An isoleucine on a loop between two helices is the landmark of this site on the target, a COX assembly mitochondrial protein from Agaricomycetes. The starting design, a helical minibinder of 85 residues, gathers side chains from its first and third helices around it. All structures and changes in binding described here are computed, not measured.

Target sequence: MNALSRREEENLLKITKERATKECHDVVKAFADCVSGRTISVAWACRTQLHTMQDCMLQFTGPEPYERVRAEYLRLRSEQRAAKLKDSPPPTTSPTPLATKSH

Starting binder: SDELFRRIESAYREIKELLKKGDLEPAERALETYEALVERMREEVEDLPEEEREAREAMVEFLEGAGMAFQFRIDELEEERRAAQ

A model of the two together, with the target as the first chain:
């Protein structure tokens, strides 16, 4: 119950990074723009933008935020398995609520 | 190692060129290679003498960040292509 398969863990990490990128859009874009105009050796000049991006991203990808995402996924998986036990499999209730659109 | 960094630099340059041309599928594949190489470099940090770890850690963090920036740019361009179709 409390174990994730390798595939599930990879999916959660991907979803977590995608959410962080969306929530941190402006700072990620600023870093990406800085890097796009430079070779790798010159892109080191973008380290201020890197640190700003990292600080924002850690709010969503750090150990504590990830554990919240993991716990929520495990709860939803458990609920879906319980619903399946009632002979009413929920083909429309897949466990992907971790990717929420920000407004 | 110096060889690992040279491979990373080559992949970095290739990704930039592919994104400039809009070749998104090859760019995604090059990014996968880039990320695997950076992950290997992160594993090597643990084997370094203590006096070298801090500087190498900073380099790896930068390379990981650049990977995220490339993925962001690929995703942005894919969305633009889809919207134009």
């Amino acid at each position: 119950m409390n174990a994730l398969s390798r595939r599930e863990e990879e999916n959660l990490l991907k979803i977590t990074k995608e959410r962080a990128t969306k929530e941190c859009h402006d700072v990620v874009k600023a870093f990406a723009d800085c890097v796009s105009g430079r070779t790798i050796s010159v892109a080191w000049a973008c380290r201020t933008q890197l640190h700003t991006m990292q600080d924002c991203m850690l709010q969503f990808t750090g150990p504590e935020p990830y554990e919240r995402v993991r716990a929520e996924y495990l709860r939803l998986r458990s609920e879906q398995r319980a619903a399946k036990l009632k002979d009413s499999p929920p083909p429309t209730t897949s466990p992907t609520p971790l990717a929420t659109k920000s407004h | 190692s110096d060889e690992l960094f040279r491979r990373i630099e080559s992949a970095y340059r290739e990704i930039k060129e592919l994104l400039k041309k809009g070749d998104l599928e090859p760019a995604e594949r090059a990014l996968e290679t880039y990320e695997a190489l950076v992950e290997r470099m992160r594993e090597e940090v643990e084997d370094l003498p203590e006096e070298e770890r801090e500087a190498r850690e900073a380099m790896v963090e930068f390379l990981e960040g650049a990977g995220m920036a490339f993925q962001f740019r690929i995703d942005e361009l894919e969305e633009e292509r889809r919207a134009a179709q």

That isoleucine is target I40, and binder F5, E9, Y12 and L63 all touch it. The binder's third helix also lies across the target's helices, with F62 against target F31 and W44, A69 against F31 and A32, and M68 against M57. Every mutation below is in the binder, and each variant is compared with the reference, meaning the best design up to that point.

Relative to the starting design, R73L makes for a better predicted binder. R73, on the third helix, has no stable partner, whereas leucine rests against target A32. A compact hydrophobic side chain probably suits that small nonpolar surface better than a long, charged one. Hydrogen bonds also appear from binder Y12 to the target V35 backbone and from binder E76 to target H25. This variant becomes the reference.

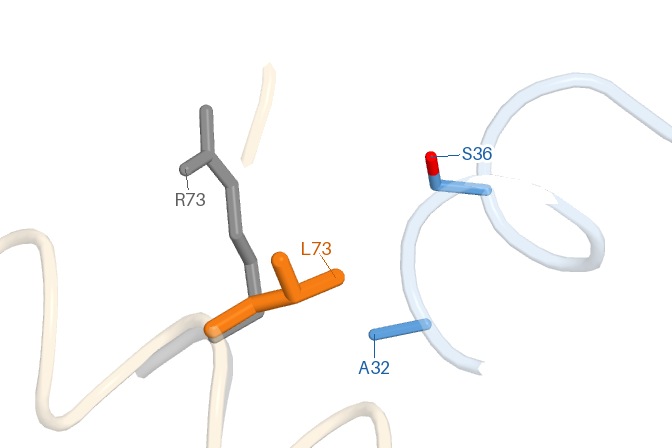
R73L beside target A32 and S36, with the old side chain gray, the new one orange and target residues blue. Only one of the repeated predictions is pictured each time, with dashes for its possible hydrogen bonds; a bond that most other predictions lack is treated as absent in the text.

The G22K variant shows unchanged predicted binding. Neither glycine nor lysine at this loop position makes a lasting contact with the target, so the reference keeps G22.

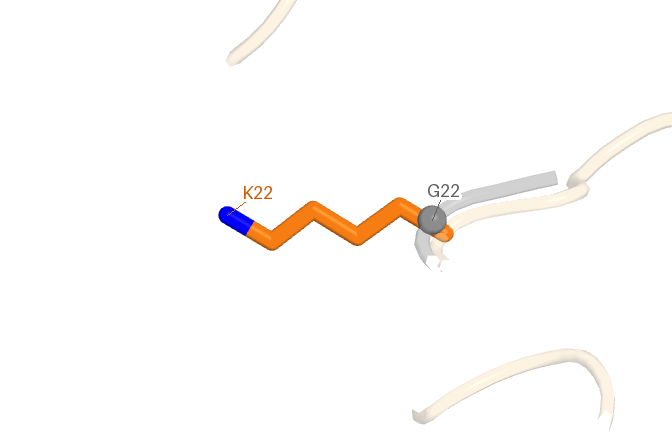
G22K, with no target residue near enough to be drawn.

The Y12W variant looks like a better binder than the reference in the prediction. Tyrosine, on the first helix, touches target I40 and hydrogen bonds to the V35 backbone. Tryptophan spreads over target V35, T39, I40 and A43 and bonds to the R38 backbone instead. Its larger ring plausibly covers more nonpolar surface while still offering a hydrogen bond donor. W12 is carried forward.

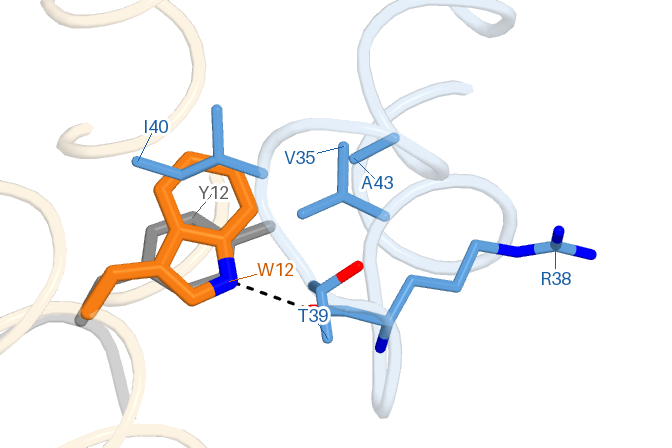
Y12W with target V35, R38, T39, I40 and A43.

The W12Q variant is predicted to bind far less avidly than the reference. Glutamine keeps only the contact with target I40, giving up the rest of tryptophan's footprint and its hydrogen bond. Binder K16 picks up bonds to the target backbone, but these apparently cannot replace a broad aromatic face. W12 stays.

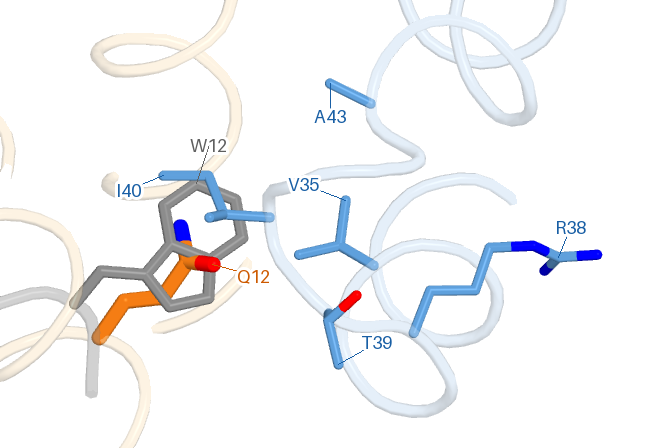
W12Q with target V35, R38, T39, I40 and A43.

What L73I does to predicted binding is essentially nothing. Leucine in the current reference touches target A32 and S36, and isoleucine holds on to A32 alone. Hydrophobic cover for A32 seems to matter more than its exact shape. The reference keeps leucine.

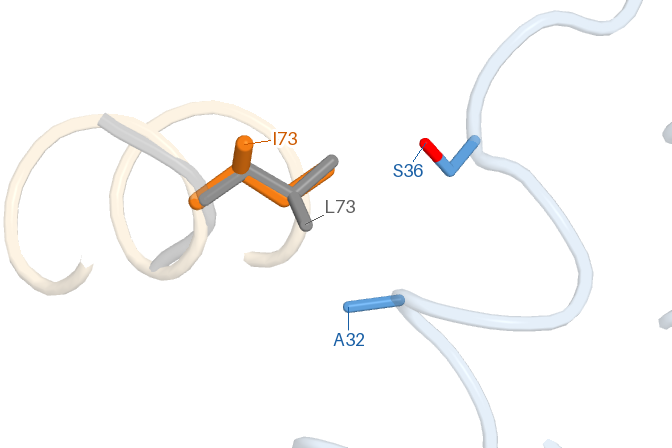
L73I next to target A32 and S36.

Together, W12M, K16Q and A66Y make a poorer predicted binder than the reference. Methionine retains only target I40. Glutamine trades lysine's packing against target G37 and R38 for a bond to the R38 backbone. Tyrosine, replacing an alanine that grazes target F31, reaches V35 and A43 and bonds to the V35 and R38 backbone, taking over some of tryptophan's partners. Losing W12 is a reasonable suspect, but the effects cannot be separated, and none of these mutations is kept.

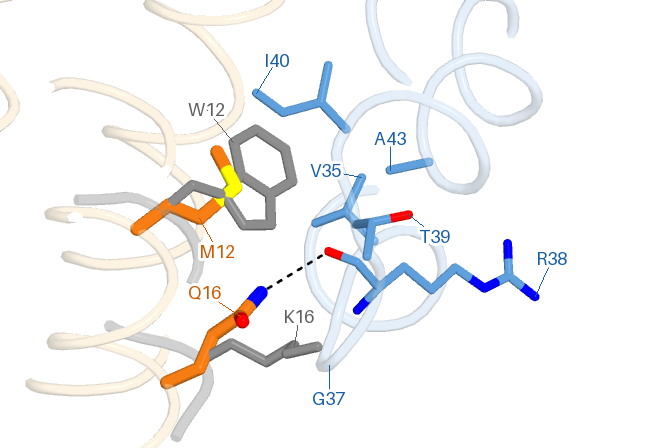
W12M and K16Q with target V35, G37, R38, T39, I40 and A43.

The I8L variant shows about the same computed binding. Both side chains only brush target I40 from the first helix, and the contacts that shift elsewhere have no clear net effect. The reference is unchanged.

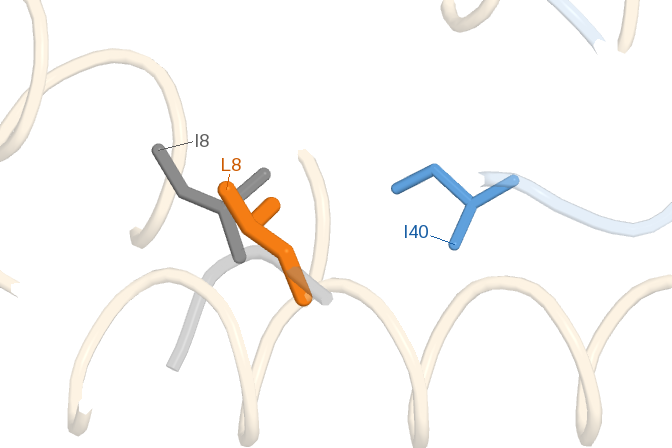
I8L near target I40.

The F5Y variant is modelled as neither a better nor a worse binder. Either ring lies against target I40, and the added hydroxyl finds no target partner, so F5 remains.

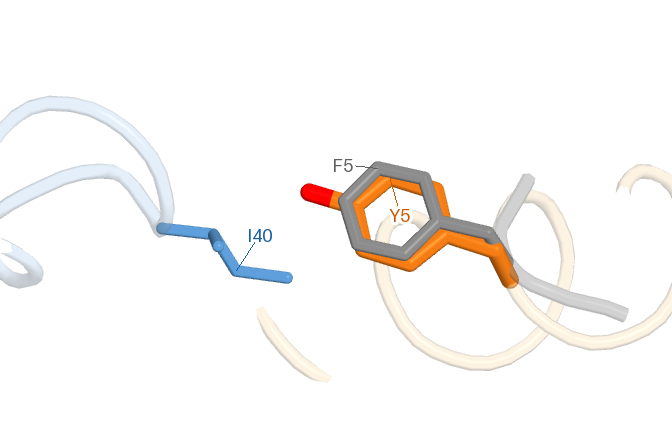
F5Y near target I40.

The A69V variant is expected to bind less avidly than the reference. Valine meets the same target residues as alanine, F31 and A32, while nearby binder F70 and L73 lose their contacts with target V35 and S36, respectively. The likely reading is that extra bulk props the helices apart, although valine is also a poorer helix former. A69 is retained.

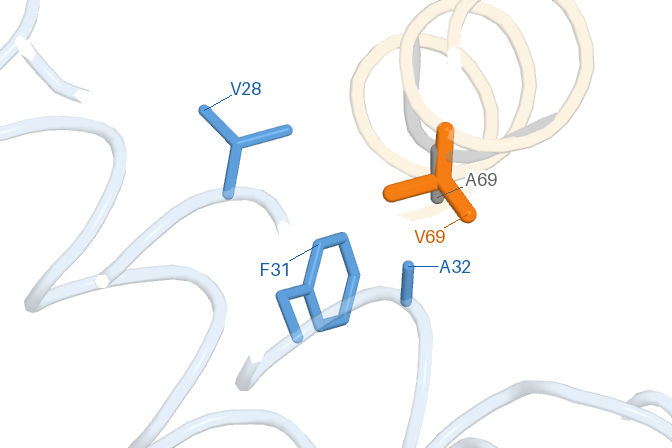
A69V against target V28, F31 and A32.

A66V reduces predicted binding. Valine makes fuller contact with target F31 than alanine does, but binder W12 comes away from target V35, and binder K16 stops packing against G37 and R38. Filling this space may disturb the first helix's fit on the loop, so alanine stays.

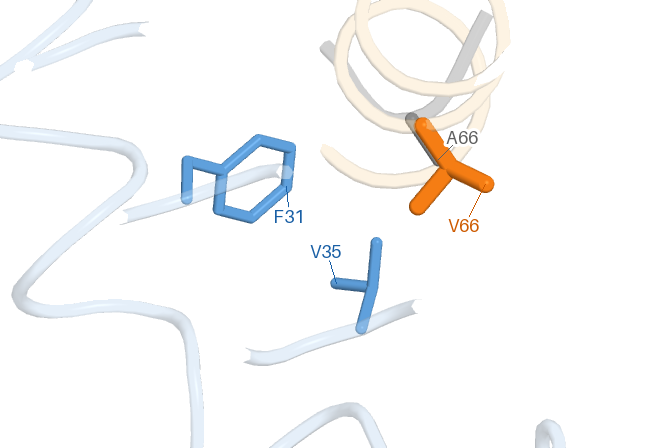
A66V beside target F31 and V35.

Relative to the reference, I8N, K16R and M68F together make a better predicted binder. Asparagine, like isoleucine, hardly reaches target I40. Arginine lies along target S36 and R38 and hydrogen bonds to the backbone of both, where lysine only packed against G37 and R38. On the third helix, M68 touches just target M57, while phenylalanine also reaches K17, V28 and M53, a largely nonpolar patch well suited to a ring. Binder E61 also gains a bond to target Q54, and binder F62 extends to C46 and R47. No single mutation can be credited from this comparison, and all three enter the reference.

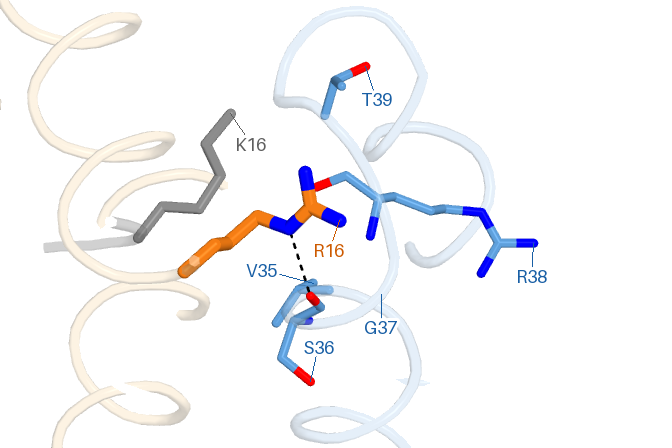
K16R with target V35, S36, G37, R38 and T39.

The A69Y variant shows sharply reduced predicted binding. Alanine sits snugly against target F31 and A32, but with tyrosine the complex cannot be modelled reliably, so there are no new contacts to interpret. Given the valine result, lack of room is the likely cause. The mutation is dropped.

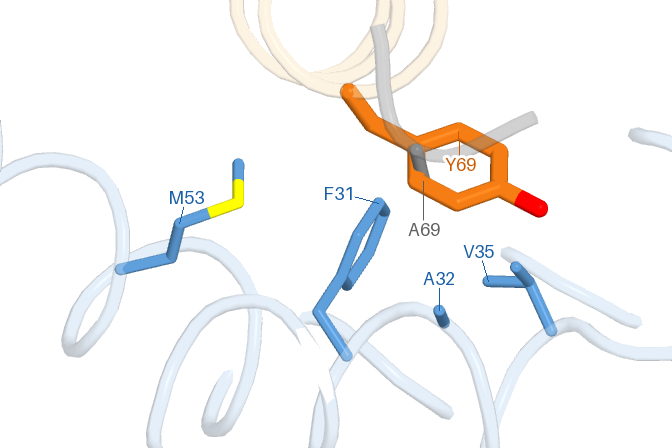
A69Y with target F31, A32, V35 and M53.

In the prediction, R16N looks level with the reference. Arginine bonds to the backbone of target S36 and R38, and asparagine to that of G37 and R38. A short, neutral side chain can evidently serve this loop too, which suggests that arginine's charge is dispensable. R16 remains.

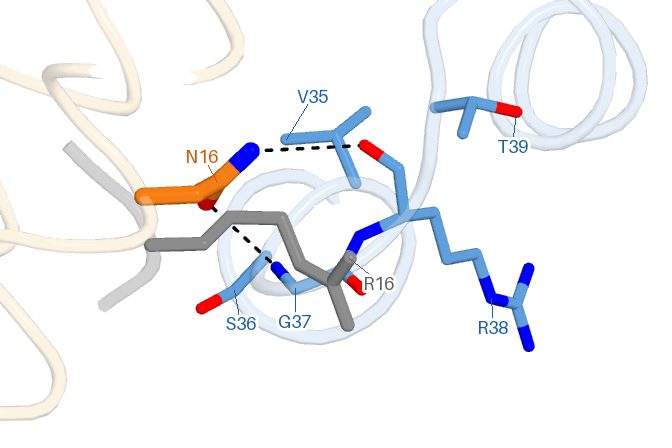
R16N with target V35, S36, G37, R38 and T39.

The variant combining E9M, A66Y and L73E is predicted to bind far less avidly. Methionine touches target I40 just as glutamate does, while E73 abandons leucine's contact with target A32. Y66 goes beyond alanine's light touch on target F31 to meet V35 and I40 and bond to the V35 and R38 backbone, and binder W12 loses V35, A43 and its R38 bond. Competition between the rings and an uncovered A32 could both contribute, though neither is tested alone. The reference stands.

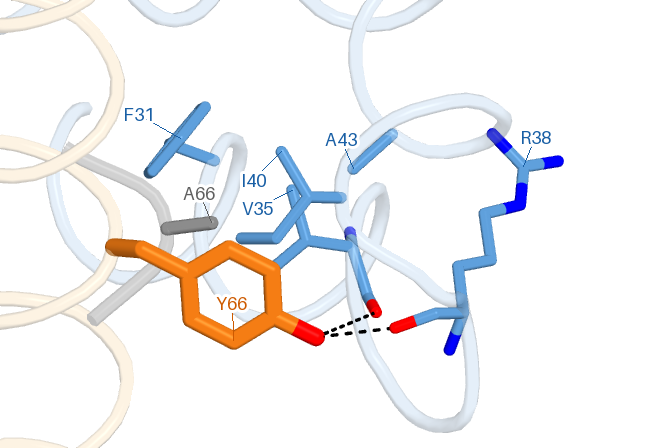
A66Y with target F31, V35, R38, I40 and A43.

E61N does essentially nothing to computed binding. Asparagine gives up glutamate's hydrogen bond to target Q54 and only skims L50, so that bond appears to be worth little. E61 stays.

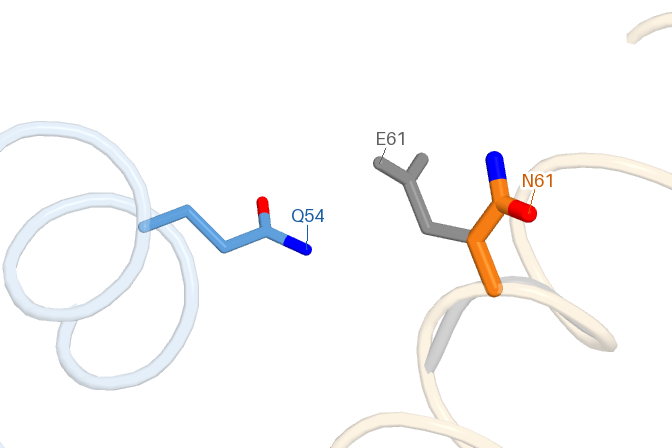
E61N near target Q54.

Relative to the reference, F5Y, E9P and F68L together make a much poorer predicted binder. Y5 loses phenylalanine's contact with target I40. P9 still touches I40, but proline lacks the backbone NH a helix needs and may distort this one. L68 only brushes target K17 and M53, losing the ring's contacts with V28 and M57. F5Y was neutral by itself in an earlier reference, so suspicion falls on the other two, without settling between them. None is kept.

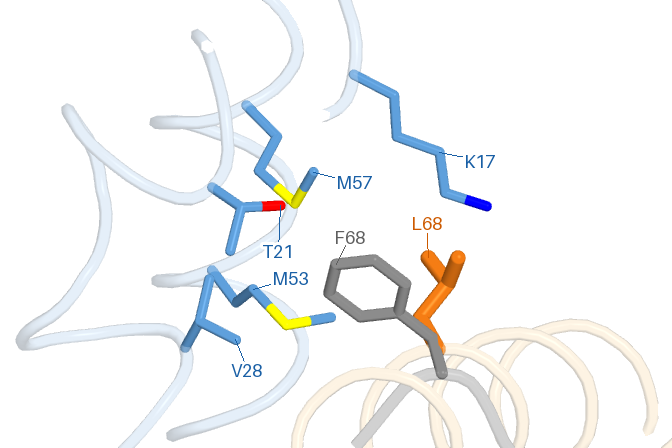
F68L with target K17, T21, V28, M53 and M57.

The best design overall therefore carries I8N, Y12W, K16R, M68F and R73L. It has a confidently modelled interface and is predicted to bind far better than the start.

Final binder: SDELFRRNESAWREIRELLKKGDLEPAERALETYEALVERMREEVEDLPEEEREAREAMVEFLEGAGFAFQFLIDELEEERRAAQ

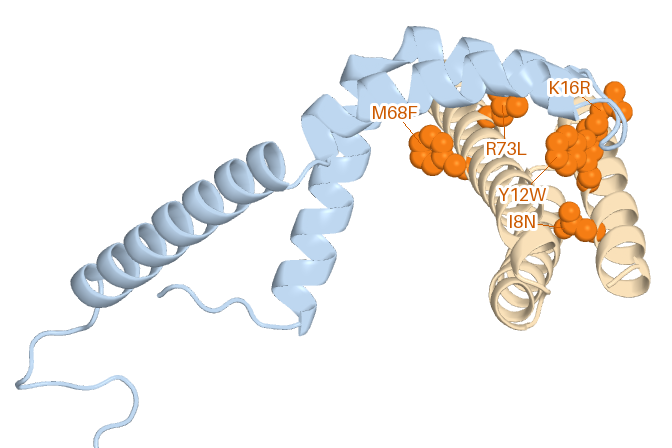
The final complex, with the target pale blue, the binder pale orange and side chains that differ from the start as orange spheres.

The predictions favor a binder that covers both the target's I40 loop and the neighboring helical surface. The clearest preferences are tryptophan at binder position 12, spanning target V35 to A43, and leucine or isoleucine at 73 over target A32. Position 16 accepts arginine or asparagine as a donor to the loop backbone. Phenylalanine at 68 fits the patch around target V28, M53 and M57, though it is only ever changed alongside other mutations. Binder F62 and F72 make broad aromatic contacts with the target's helices but are never varied. Positions 5, 8, 22 and 61 tolerate the substitutions tried.

Alanine is favored at binder positions 66 and 69, near target F31, where even valine lowers predicted binding. Avoid bulk at those two positions and the loss of the ring at 12. On less direct evidence, also avoid charge at 73 and proline within the first helix.